Substitutions in an antibody Fv against FliW

The target was the flagellar assembly factor FliW from Bacillales, whose residues carry no prefix here: MQIETKFHGSLEIKDTDKWSFPKGLPGFEEEKEFTLLPIEGNDIFQVLQSTKTPAVAFIVANPYTLIDDYSFDIDEPTIELLGIQNPEDIMVLGVVSLKQPFENSTINLQAPLIFQLNNRKAKQMILNDNRFDIRQPIGKGGN

The starting Fv, with its heavy (H:) and light (L:) chains each numbered sequentially, was: VH: QVQLVQSGAEVKKPGASVKVSCKAFGYTFTDYYIHWVRQAPGQGLEWVGWIDPEDGTTNYAQKFQGRVTMTRDTSISTAYMELSRLRSDDTAVYYCARFQIKPEGEEIWGQGTMVTVSS VL: DIQMTQSPSSVSASVGDRVTIACRASESVSNLLNWYQQRPGKAPQLLIYAASNLESGVPSRFSGSGSGTDFTLTINSLQPEDFATYYCQQLFYSPSTFGGGTKLEIK

Structure prediction before any mutation:
């Protein structure tokens, strides 16, 4: 199918490239369908792009490659919604704010995106834990 | 269509202050830092500082700390740089810039504002 | 502050030549290094971002390489419009420092 995007123009994507967000995202509850797109010149970050609304897109990254000691329990509503049976079923991404200089860039650790790899459903889970920052620095000099 | 437009040239005496404006067009002003860079005649580029238009947070080069103040007005998408206690070696072209952040957009520089400090 | 050492400070070359300009950072800036071209009386224009990526509309005769502390801008088959001053800039740290510049002059 053909989609319009925020940063990549018009693209063709396959049905197998889609991610279903049955509950949308907090603040974007009507956005139920996204795809992951690469960022030119950057292997660490991707774009989570709404397939329906071109202006709705988020920069995301794997928090485990950027942050030491990040862990959390997935809550029961999320396990049930996504059909999670094993840890290997999931991928975790965090929403990123990129800045220049890079040392001011951050990742939201309070609201991880949980992707179920087998059924391609996903959810943003809001953590109820004061250990995690909405704007966690990710640049080495940002600490 | 995306552009930064700066205020016009200024001539000042030593000890005075100057305030240069930088108006943003064609993008969401609060999403990107505004950097200020100056260039004295025949010299290289010198970074002055940045401002985050979202919350007004600033960072200044040590050389300018105590003499420079960067502010913004989000209602008119405009950043300001004020330099006080001017000296003759502050004579330069002052640029504002939005530095490139892929995938979000192109790098944009203002046209420059010549500030001349002479007795 | 990160020191950016750029060399040479000037170079004379002829149309058609290959020119190489170096930039060294005092500590690693990863690949977050830009190259700019500046013509007299104009604002700098971005040529290369993230060490090796051409900005939109920049001719393919320009290329960048390096990471960490050592970076190179190369111009293959120099054209008359390429006679300008070139700057590197690191964008990892504040202050986002520039190199001292390299003036490219026609021989």
């Amino acid at each position: 199918m053909q989609i319009e995007t925020k940063f990549h123009g018009s693209l063709e994507i396959k049905d197998t490239d889609k991610w279903s967000f049955p509950k949308g995202l907090p603040g974007f509850e009507e956005e139920k369908e996204f795809t992951l797109l690469p960022i030119e010149g950057n292997d660490i970050f991707q774009v989570l792009q709404s397939t329906k609304t071109p202006a709705v897109a988020f920069i995301v990254a794997n928090p485990y490659t950027l942050i030491d000691d990040y862990s959390f329990d997935i809550d029961e509503p999320t396990i049930e919604l996504l059909g999670i049976q094993n840890p290997e079923d999931i991928m975790v991404l965090g929403v990123v704010s990129l800045k220049q200089p890079f040392e001011n860039s951050t990742i939201n650790l309070q609201a991880p995106l949980i992707f179920q790899l087998n059924n391609r459903k996903a959810k943003q889970m809001i953590l109820n834990d004061n250990r995690f920052d909405i704007r966690q620095p990710i640049g080495k000099g940002g600490n | 269509q995306v552009q930064l437009v700066q205020s016009g040239a200024e001539v000042k005496k030593p000890g005075a202050s100057v305030k240069v404006s930088c108006k943003a067009f064609g993008y969401t002003f609060t999403d990107y830092y505004i950097h200020w860079v100056r260039q004295a005649p025949g010299q290289g580029l010198e970074w002055v500082g940045w401002i985050d238009p979202e919350d007004g947070t600033t960072n200044y080069a040590q050389k300018f700390q105590g003499r420079v103040t960067m502010t913004r007005d989000t209602s008119i998408s405009t950043a300001y740089m004020e330099l006080s206690r001017l000296r003759s070696d502050d004579t330069a072209v002052y640029y504002c810039a939005r530095f490139q952040i892929k995938p979000e957009g192109e790098e944009i520089w203002g046209q420059g504002t010549m500030v001349t400090v002479s007795s | 502050d990160i020191q950016m050492t750029q060399s040479p400070s000037s170079v004379s070359a002829s149309v058609g030549d290959r020119v190489t300009i170096a930039c060294r950072a005092s500590e690693s800036v990863s690949n977050l290094l830009n190259w700019y071209q500046q013509r007299p009386g104009k604002a700098p224009q971005l040529l290369i971002y993230a060490a090796s990526n051409l900005e939109s509309g920049v001719p393919s005769r320009f290329s960048g390489s390096g990471s960490g502390t050592d970076f190179t801008l190369t111009i293959n088959s120099l054209q008359p419009e390429d006679f300008a001053t070139y700057y590197c800039q690191q964008l990892f740290y504040s202050p986002s420092t520039f190199g001292g510049g390299t003036k490219l002059e026609i021989k």

Every structure and outcome below came from computational prediction, and none from experiment.

1. With H:Phe99 to Pro and H:Lys102 to Ser, predicted binding deteriorated sharply against the starting design, the first baseline. Both original residues, in CDR-H3, had only grazed the target, H:Phe99 at Gln100 and H:Lys102 at Ile39, Glu40 and Leu98. The variant could not be placed reliably on FliW. Proline may have distorted the loop, but the substitutions were not tested separately.

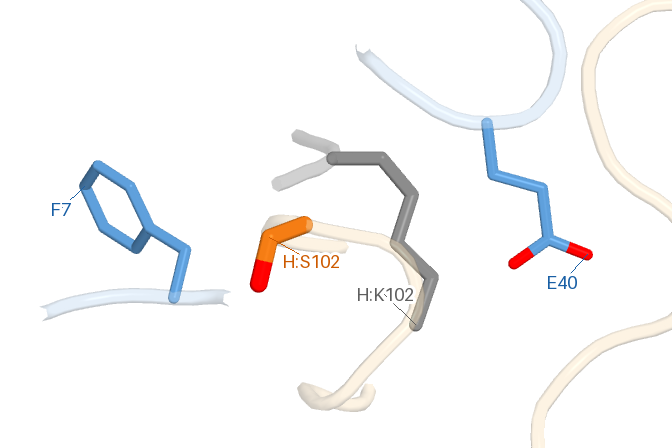
H:Lys102 to Ser near target Phe7 and Glu40, overlaid on the baseline pose, with the old side chain gray, the new one orange and target residues blue. Only one of the repeated predictions is pictured each time, with dashes for its possible hydrogen bonds; the discussion ignores those that don't recur across predictions.

2. After H:Trp50 to Tyr and L:Leu32 to Phe, the Fv was predicted to hold the target more tightly, and this variant became the baseline. In CDR-H2, tryptophan had merely brushed Pro101 and Asn104, whereas tyrosine rested against Pro101 and hydrogen-bonded to Asn104. In CDR-L1, phenylalanine lay against target Phe102 as leucine had, now pairing aromatic rings. Either change, or both, could have supplied the gain.

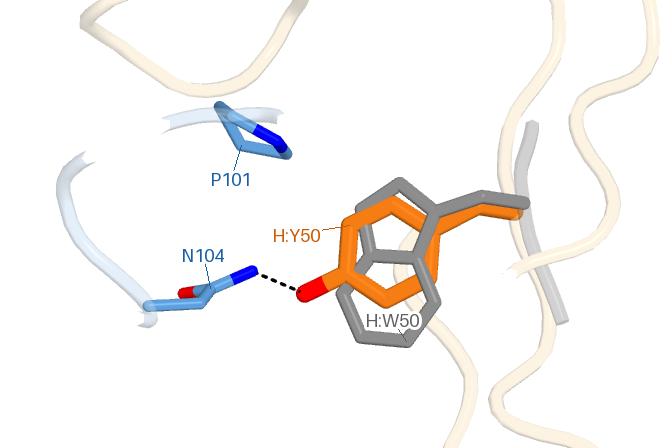
H:Trp50 to Tyr beside target Pro101 and Asn104.

3. Modelled binding under L:Phe32 to Arg was severely impaired. The ring had packed against target Phe102, and with arginine no dependable pose emerged. A flexible, charged side chain was probably a poor partner for that nonpolar surface.

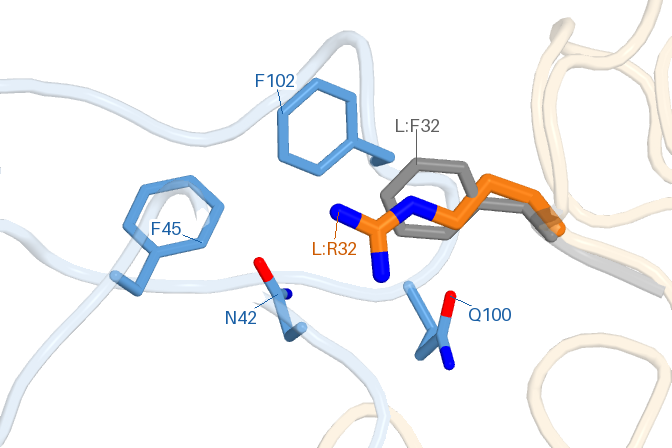
L:Phe32 to Arg, overlaid on the baseline pose, with target Asn42, Phe45, Gln100 and Phe102.

4. In the calculations, L:Tyr93 to Lys appeared to boost binding, and it was carried forward. Both the old and the new CDR-L3 side chain lay against Glu103, in a helical part of the target. Lysine brought a positive charge to this acidic neighbour, which suggested an electrostatic benefit, although no salt bridge was seen.

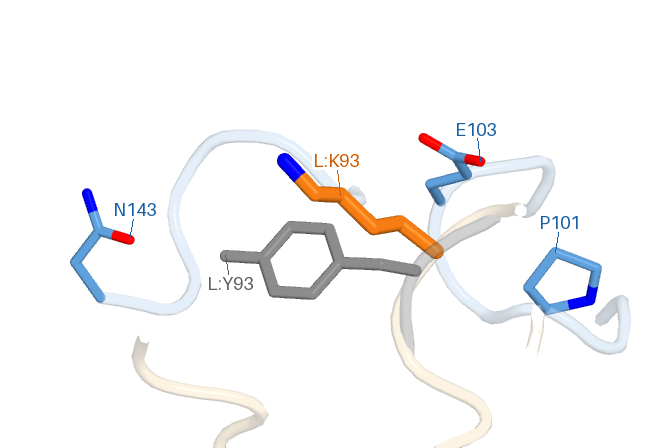
L:Tyr93 to Lys with target Pro101, Glu103 and Asn143.

5. With H:Glu104 to Ile and L:Ser94 to Tyr, computed binding fell far below the baseline. Isoleucine kept the glutamate's contacts with target Phe7 and Ile59. Tyrosine kept the hydrogen bond from its backbone to Glu103, but replaced the serine side chain's hydrogen bond to that residue with packing. Losing this polar contact was a plausible cost, though the heavy-chain change could also have been responsible.

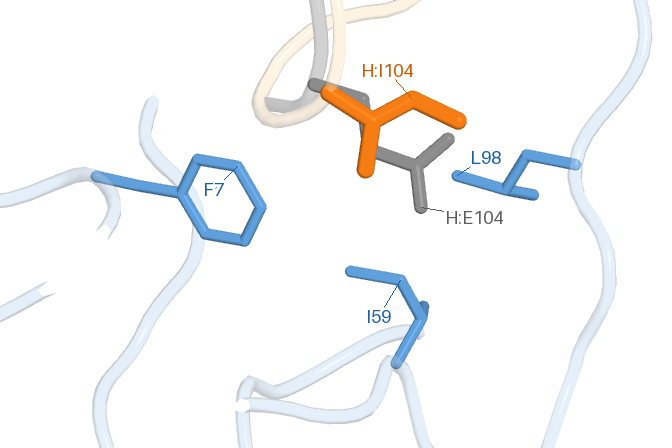
H:Glu104 to Ile with target Phe7, Ile59 and Leu98.

6. After H:Phe99 to Ile, the modelled grip on the target was much looser. Isoleucine still met target Gln100, but contacts shifted further along CDR-H3. The backbone of H:Gln100 lost its hydrogen bond to target Gln100, H:Glu104 left Phe7 and reached Leu98, and H:Ile101 picked up Phe102. The aromatic ring may therefore have supported the loop in a way that a smaller, branched side chain could not.

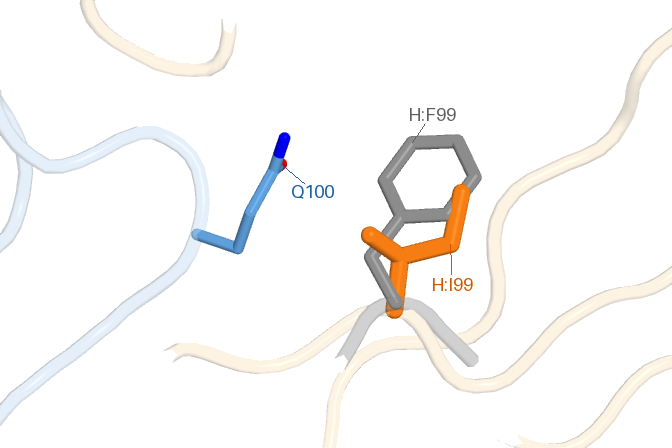
H:Phe99 to Ile beside target Gln100.

7. Predicted binding under L:Leu91 to Ser was improved, and the substitution joined the baseline. Like leucine, serine at this CDR-L3 position touched target Gln100 and made a backbone-to-backbone hydrogen bond with Phe102. Elsewhere, H:Ile101 ceased to pack against target Gln100. The contacts did not explain the gain, though a small polar residue may have fitted more comfortably beside the glutamine.

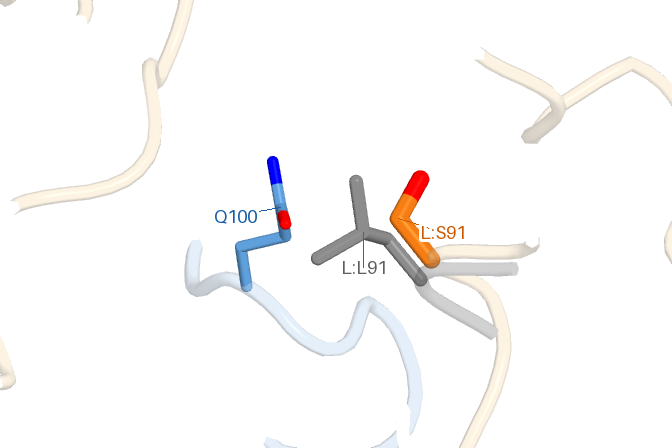
L:Leu91 to Ser beside target Gln100.

8. L:Ser28 to Thr appeared to compromise binding severely in the prediction. Neither residue at this CDR-L1 position made lasting contact with the target. Even so, the backbone hydrogen bond from H:Gln100 to target Gln100 disappeared, as did the contact of H:Glu104 with Phe7. Nothing in the local contacts showed why an added methyl group should cost so much.

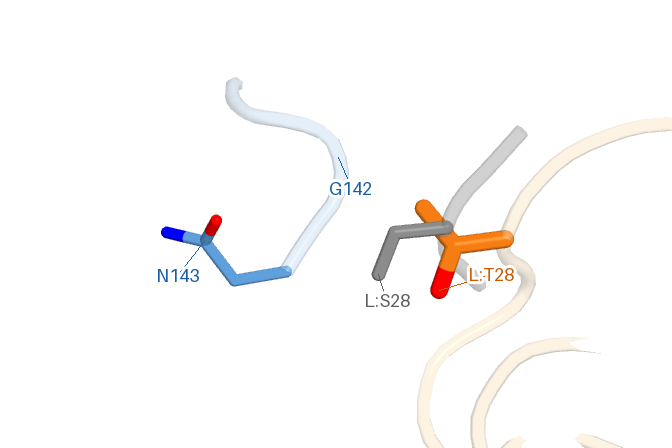
L:Ser28 to Thr with target Gly142 and Asn143.

9. With H:Pro103 to Ile, expected binding deteriorated greatly. This CDR-H3 proline had sat on a hydrophobic patch formed by target Phe7, Ile39 and Ile59. Isoleucine retained the loop residues Phe7 and Ile39 but lost Ile59, on a strand. Hydrophobicity alone seemed insufficient, and proline's compact ring or constrained backbone probably mattered.

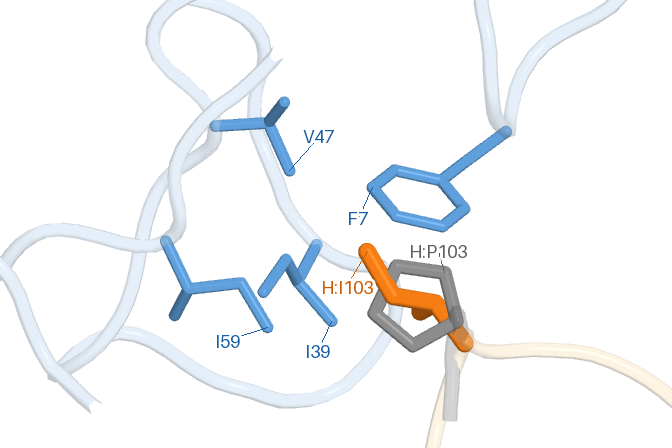
H:Pro103 to Ile with target Phe7, Ile39, Val47 and Ile59.

10. After H:Pro103 to Val and H:Glu104 to Ile, the Fv was predicted to hold on far more loosely than the baseline. Valine missed Ile59, just as isoleucine had at that position. H:Ile104 only skimmed Phe7 and Leu98, whereas glutamate had packed against Phe7 and Ile59. The loop seemed less well seated on the patch, consistent with a need for proline, although each substitution's share remained unknown.

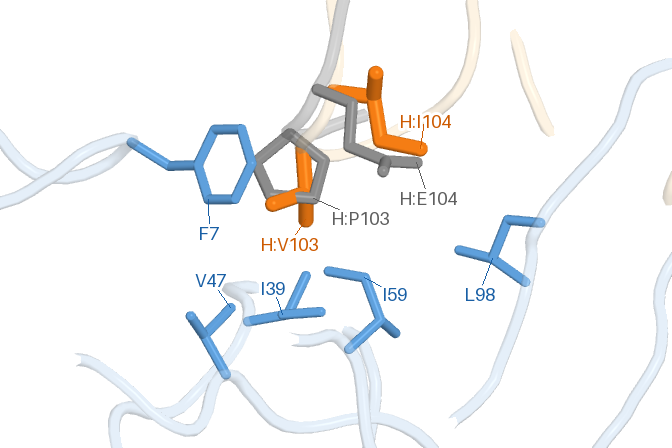
H:Pro103 to Val and H:Glu104 to Ile with target Phe7, Ile39, Val47, Ile59 and Leu98.

11. Computed binding under L:Phe92 to Gly was heavily impaired. The CDR-L3 phenylalanine had leaned on target Phe102 while its backbone hydrogen-bonded to the backbones of Phe102 and Glu103. Glycine preserved only the bond to Glu103. Removing the ring took away nonpolar contact and probably also loosened the backbone that paired with the target.

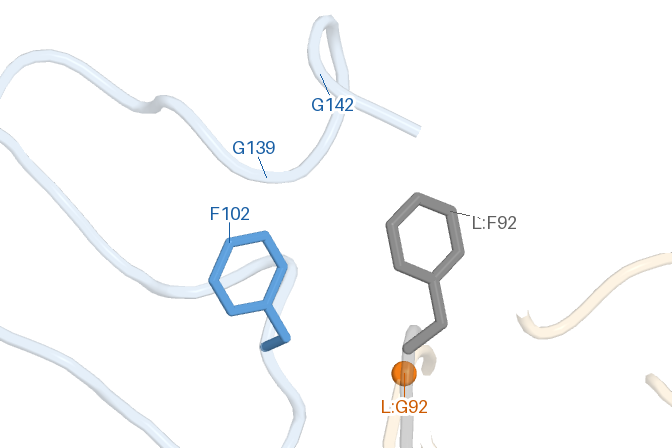
L:Phe92 to Gly with target Phe102, Gly139 and Gly142.

12. As modelled, L:Phe32 to Tyr with L:Ser96 to Tyr appeared to weaken binding greatly. In the baseline, L:Phe32 had covered target Phe102, while L:Ser96 in CDR-L3 had scarcely reached Pro101. The variant gave no trustworthy pose, so its contacts could not be read. A bulky ring at L:96 may have crowded the interface, but this pairing could not establish that.

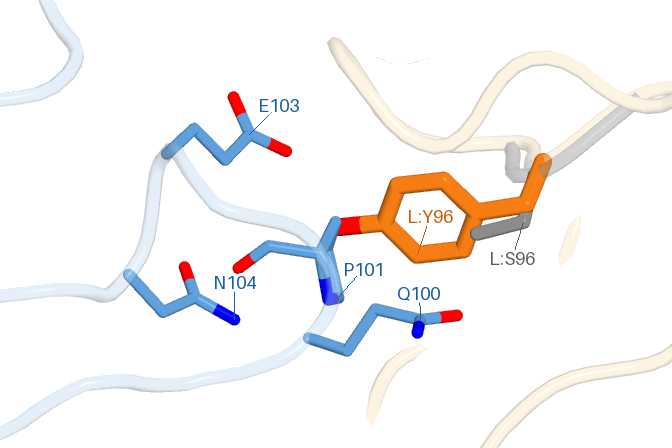
L:Ser96 to Tyr, overlaid on the baseline pose, with target Gln100, Pro101, Glu103 and Asn104.

13. With L:Phe32 to Tyr alone, predicted binding also dropped steeply. The ring still met Phe102, but heavy-chain contacts changed. H:Gln100 exchanged its backbone hydrogen bond with target Gln100 for a bond to the Leu98 backbone, and H:Glu104 lost Phe7. New contacts from the H:Asp31 backbone to Lys99 and from H:Ile101 to target Gln100 did not compensate. The added hydroxyl was thus costly by itself, perhaps because accommodating it shifted the Fv.

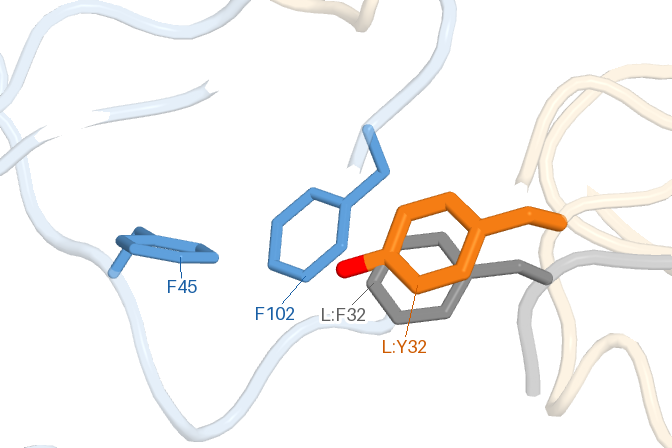
L:Phe32 to Tyr with target Phe45 and Phe102.

14. After H:Tyr50 to Trp and H:Gln100 to Lys, the computed hold on the target was far weaker. Tryptophan gave up the packing on Pro101 and the hydrogen bond to Asn104, while lysine lost the backbone bond to target Gln100 and hardly reached that residue. L:Phe92 also lost its backbone bond with Phe102. The result fitted a preference for tyrosine at H:50 but, like variant 2, did not isolate it.

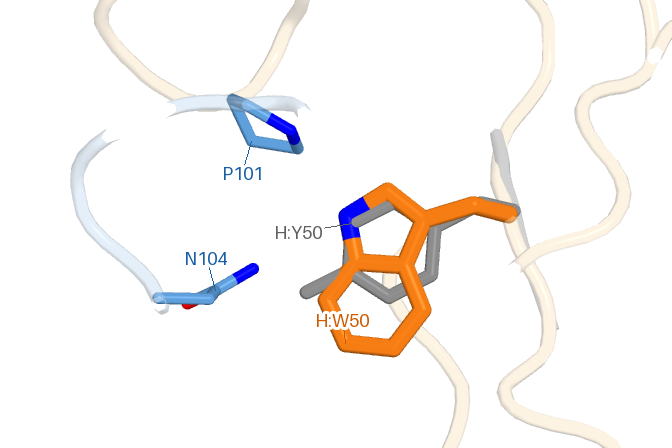
H:Tyr50 to Trp beside target Pro101 and Asn104.

15. Predicted binding under H:Ile101 to Leu and L:Ala50 to Val was strongly impaired. Isoleucine had lain against Leu98 and Lys99, whereas leucine met Lys99, Gln100 and Phe102. In CDR-L2, valine lost alanine's faint contact with Gly41. New hydrogen bonds formed to Leu98 and Lys99, but target Gln100 lost its contact with H:Tyr33 and its bond to the H:Gln100 backbone, and H:Glu104 left Phe7. Altered branching may have repositioned CDR-H3, though valine could have contributed.

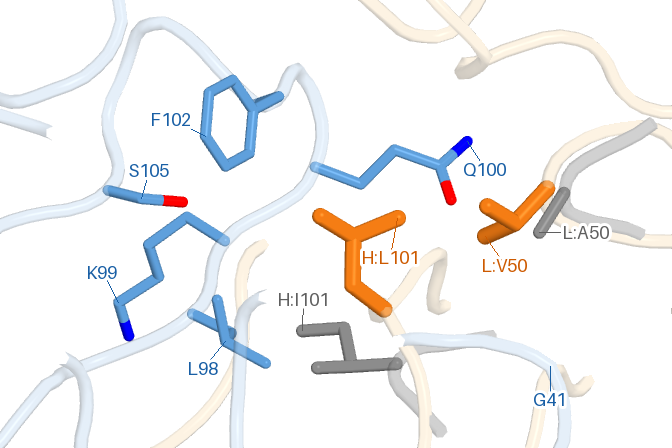
H:Ile101 to Leu and L:Ala50 to Val with target Gly41, Leu98, Lys99, Gln100 and Phe102.

The best design was variant 7, which combined H:Trp50 to Tyr, L:Leu32 to Phe, L:Tyr93 to Lys and L:Leu91 to Ser. It had a confidently modelled interface and was predicted to bind far better than the start.

Its sequence was: VH: QVQLVQSGAEVKKPGASVKVSCKAFGYTFTDYYIHWVRQAPGQGLEWVGYIDPEDGTTNYAQKFQGRVTMTRDTSISTAYMELSRLRSDDTAVYYCARFQIKPEGEEIWGQGTMVTVSS VL: DIQMTQSPSSVSASVGDRVTIACRASESVSNFLNWYQQRPGKAPQLLIYAASNLESGVPSRFSGSGSGTDFTLTINSLQPEDFATYYCQQSFKSPSTFGGGTKLEIK

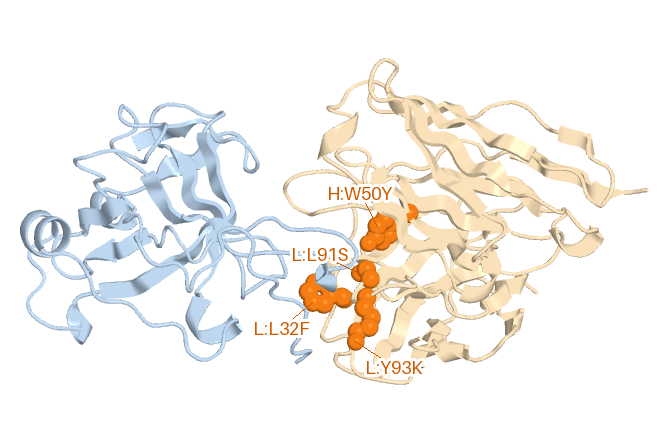
The final complex, with FliW pale blue, the Fv pale orange and the side chains that differ from the start as orange spheres.

The predictions favored a binder that surrounded the target's loop and helix from Leu98 to Asn104. On the light chain, this meant phenylalanines at L:32 and L:92 against Phe102, a small polar residue at L:91 beside Gln100, and lysine at L:93 beside Glu103, with backbone hydrogen bonds from L:91, L:92 and L:94. On the heavy chain, H:Tyr33 and H:Tyr50 combined packing on Pro101 with hydrogen bonds to Asn104, while H:His35, H:Phe99 and the H:Gln100 backbone engaged target Gln100. H:Ile101 covered Leu98 and Lys99, and H:Pro103, flanked by H:Glu104, occupied the hydrophobic patch of Phe7, Ile39 and Ile59.

The predictions disfavored arginine or even tyrosine at L:32, glycine at L:92, and isoleucine at H:99 or H:103. Several much weaker variants lost both the H:Gln100 backbone bond and the contact of H:Glu104 with Phe7, so that arrangement of CDR-H3 appeared more worth preserving than any contact gained in its place.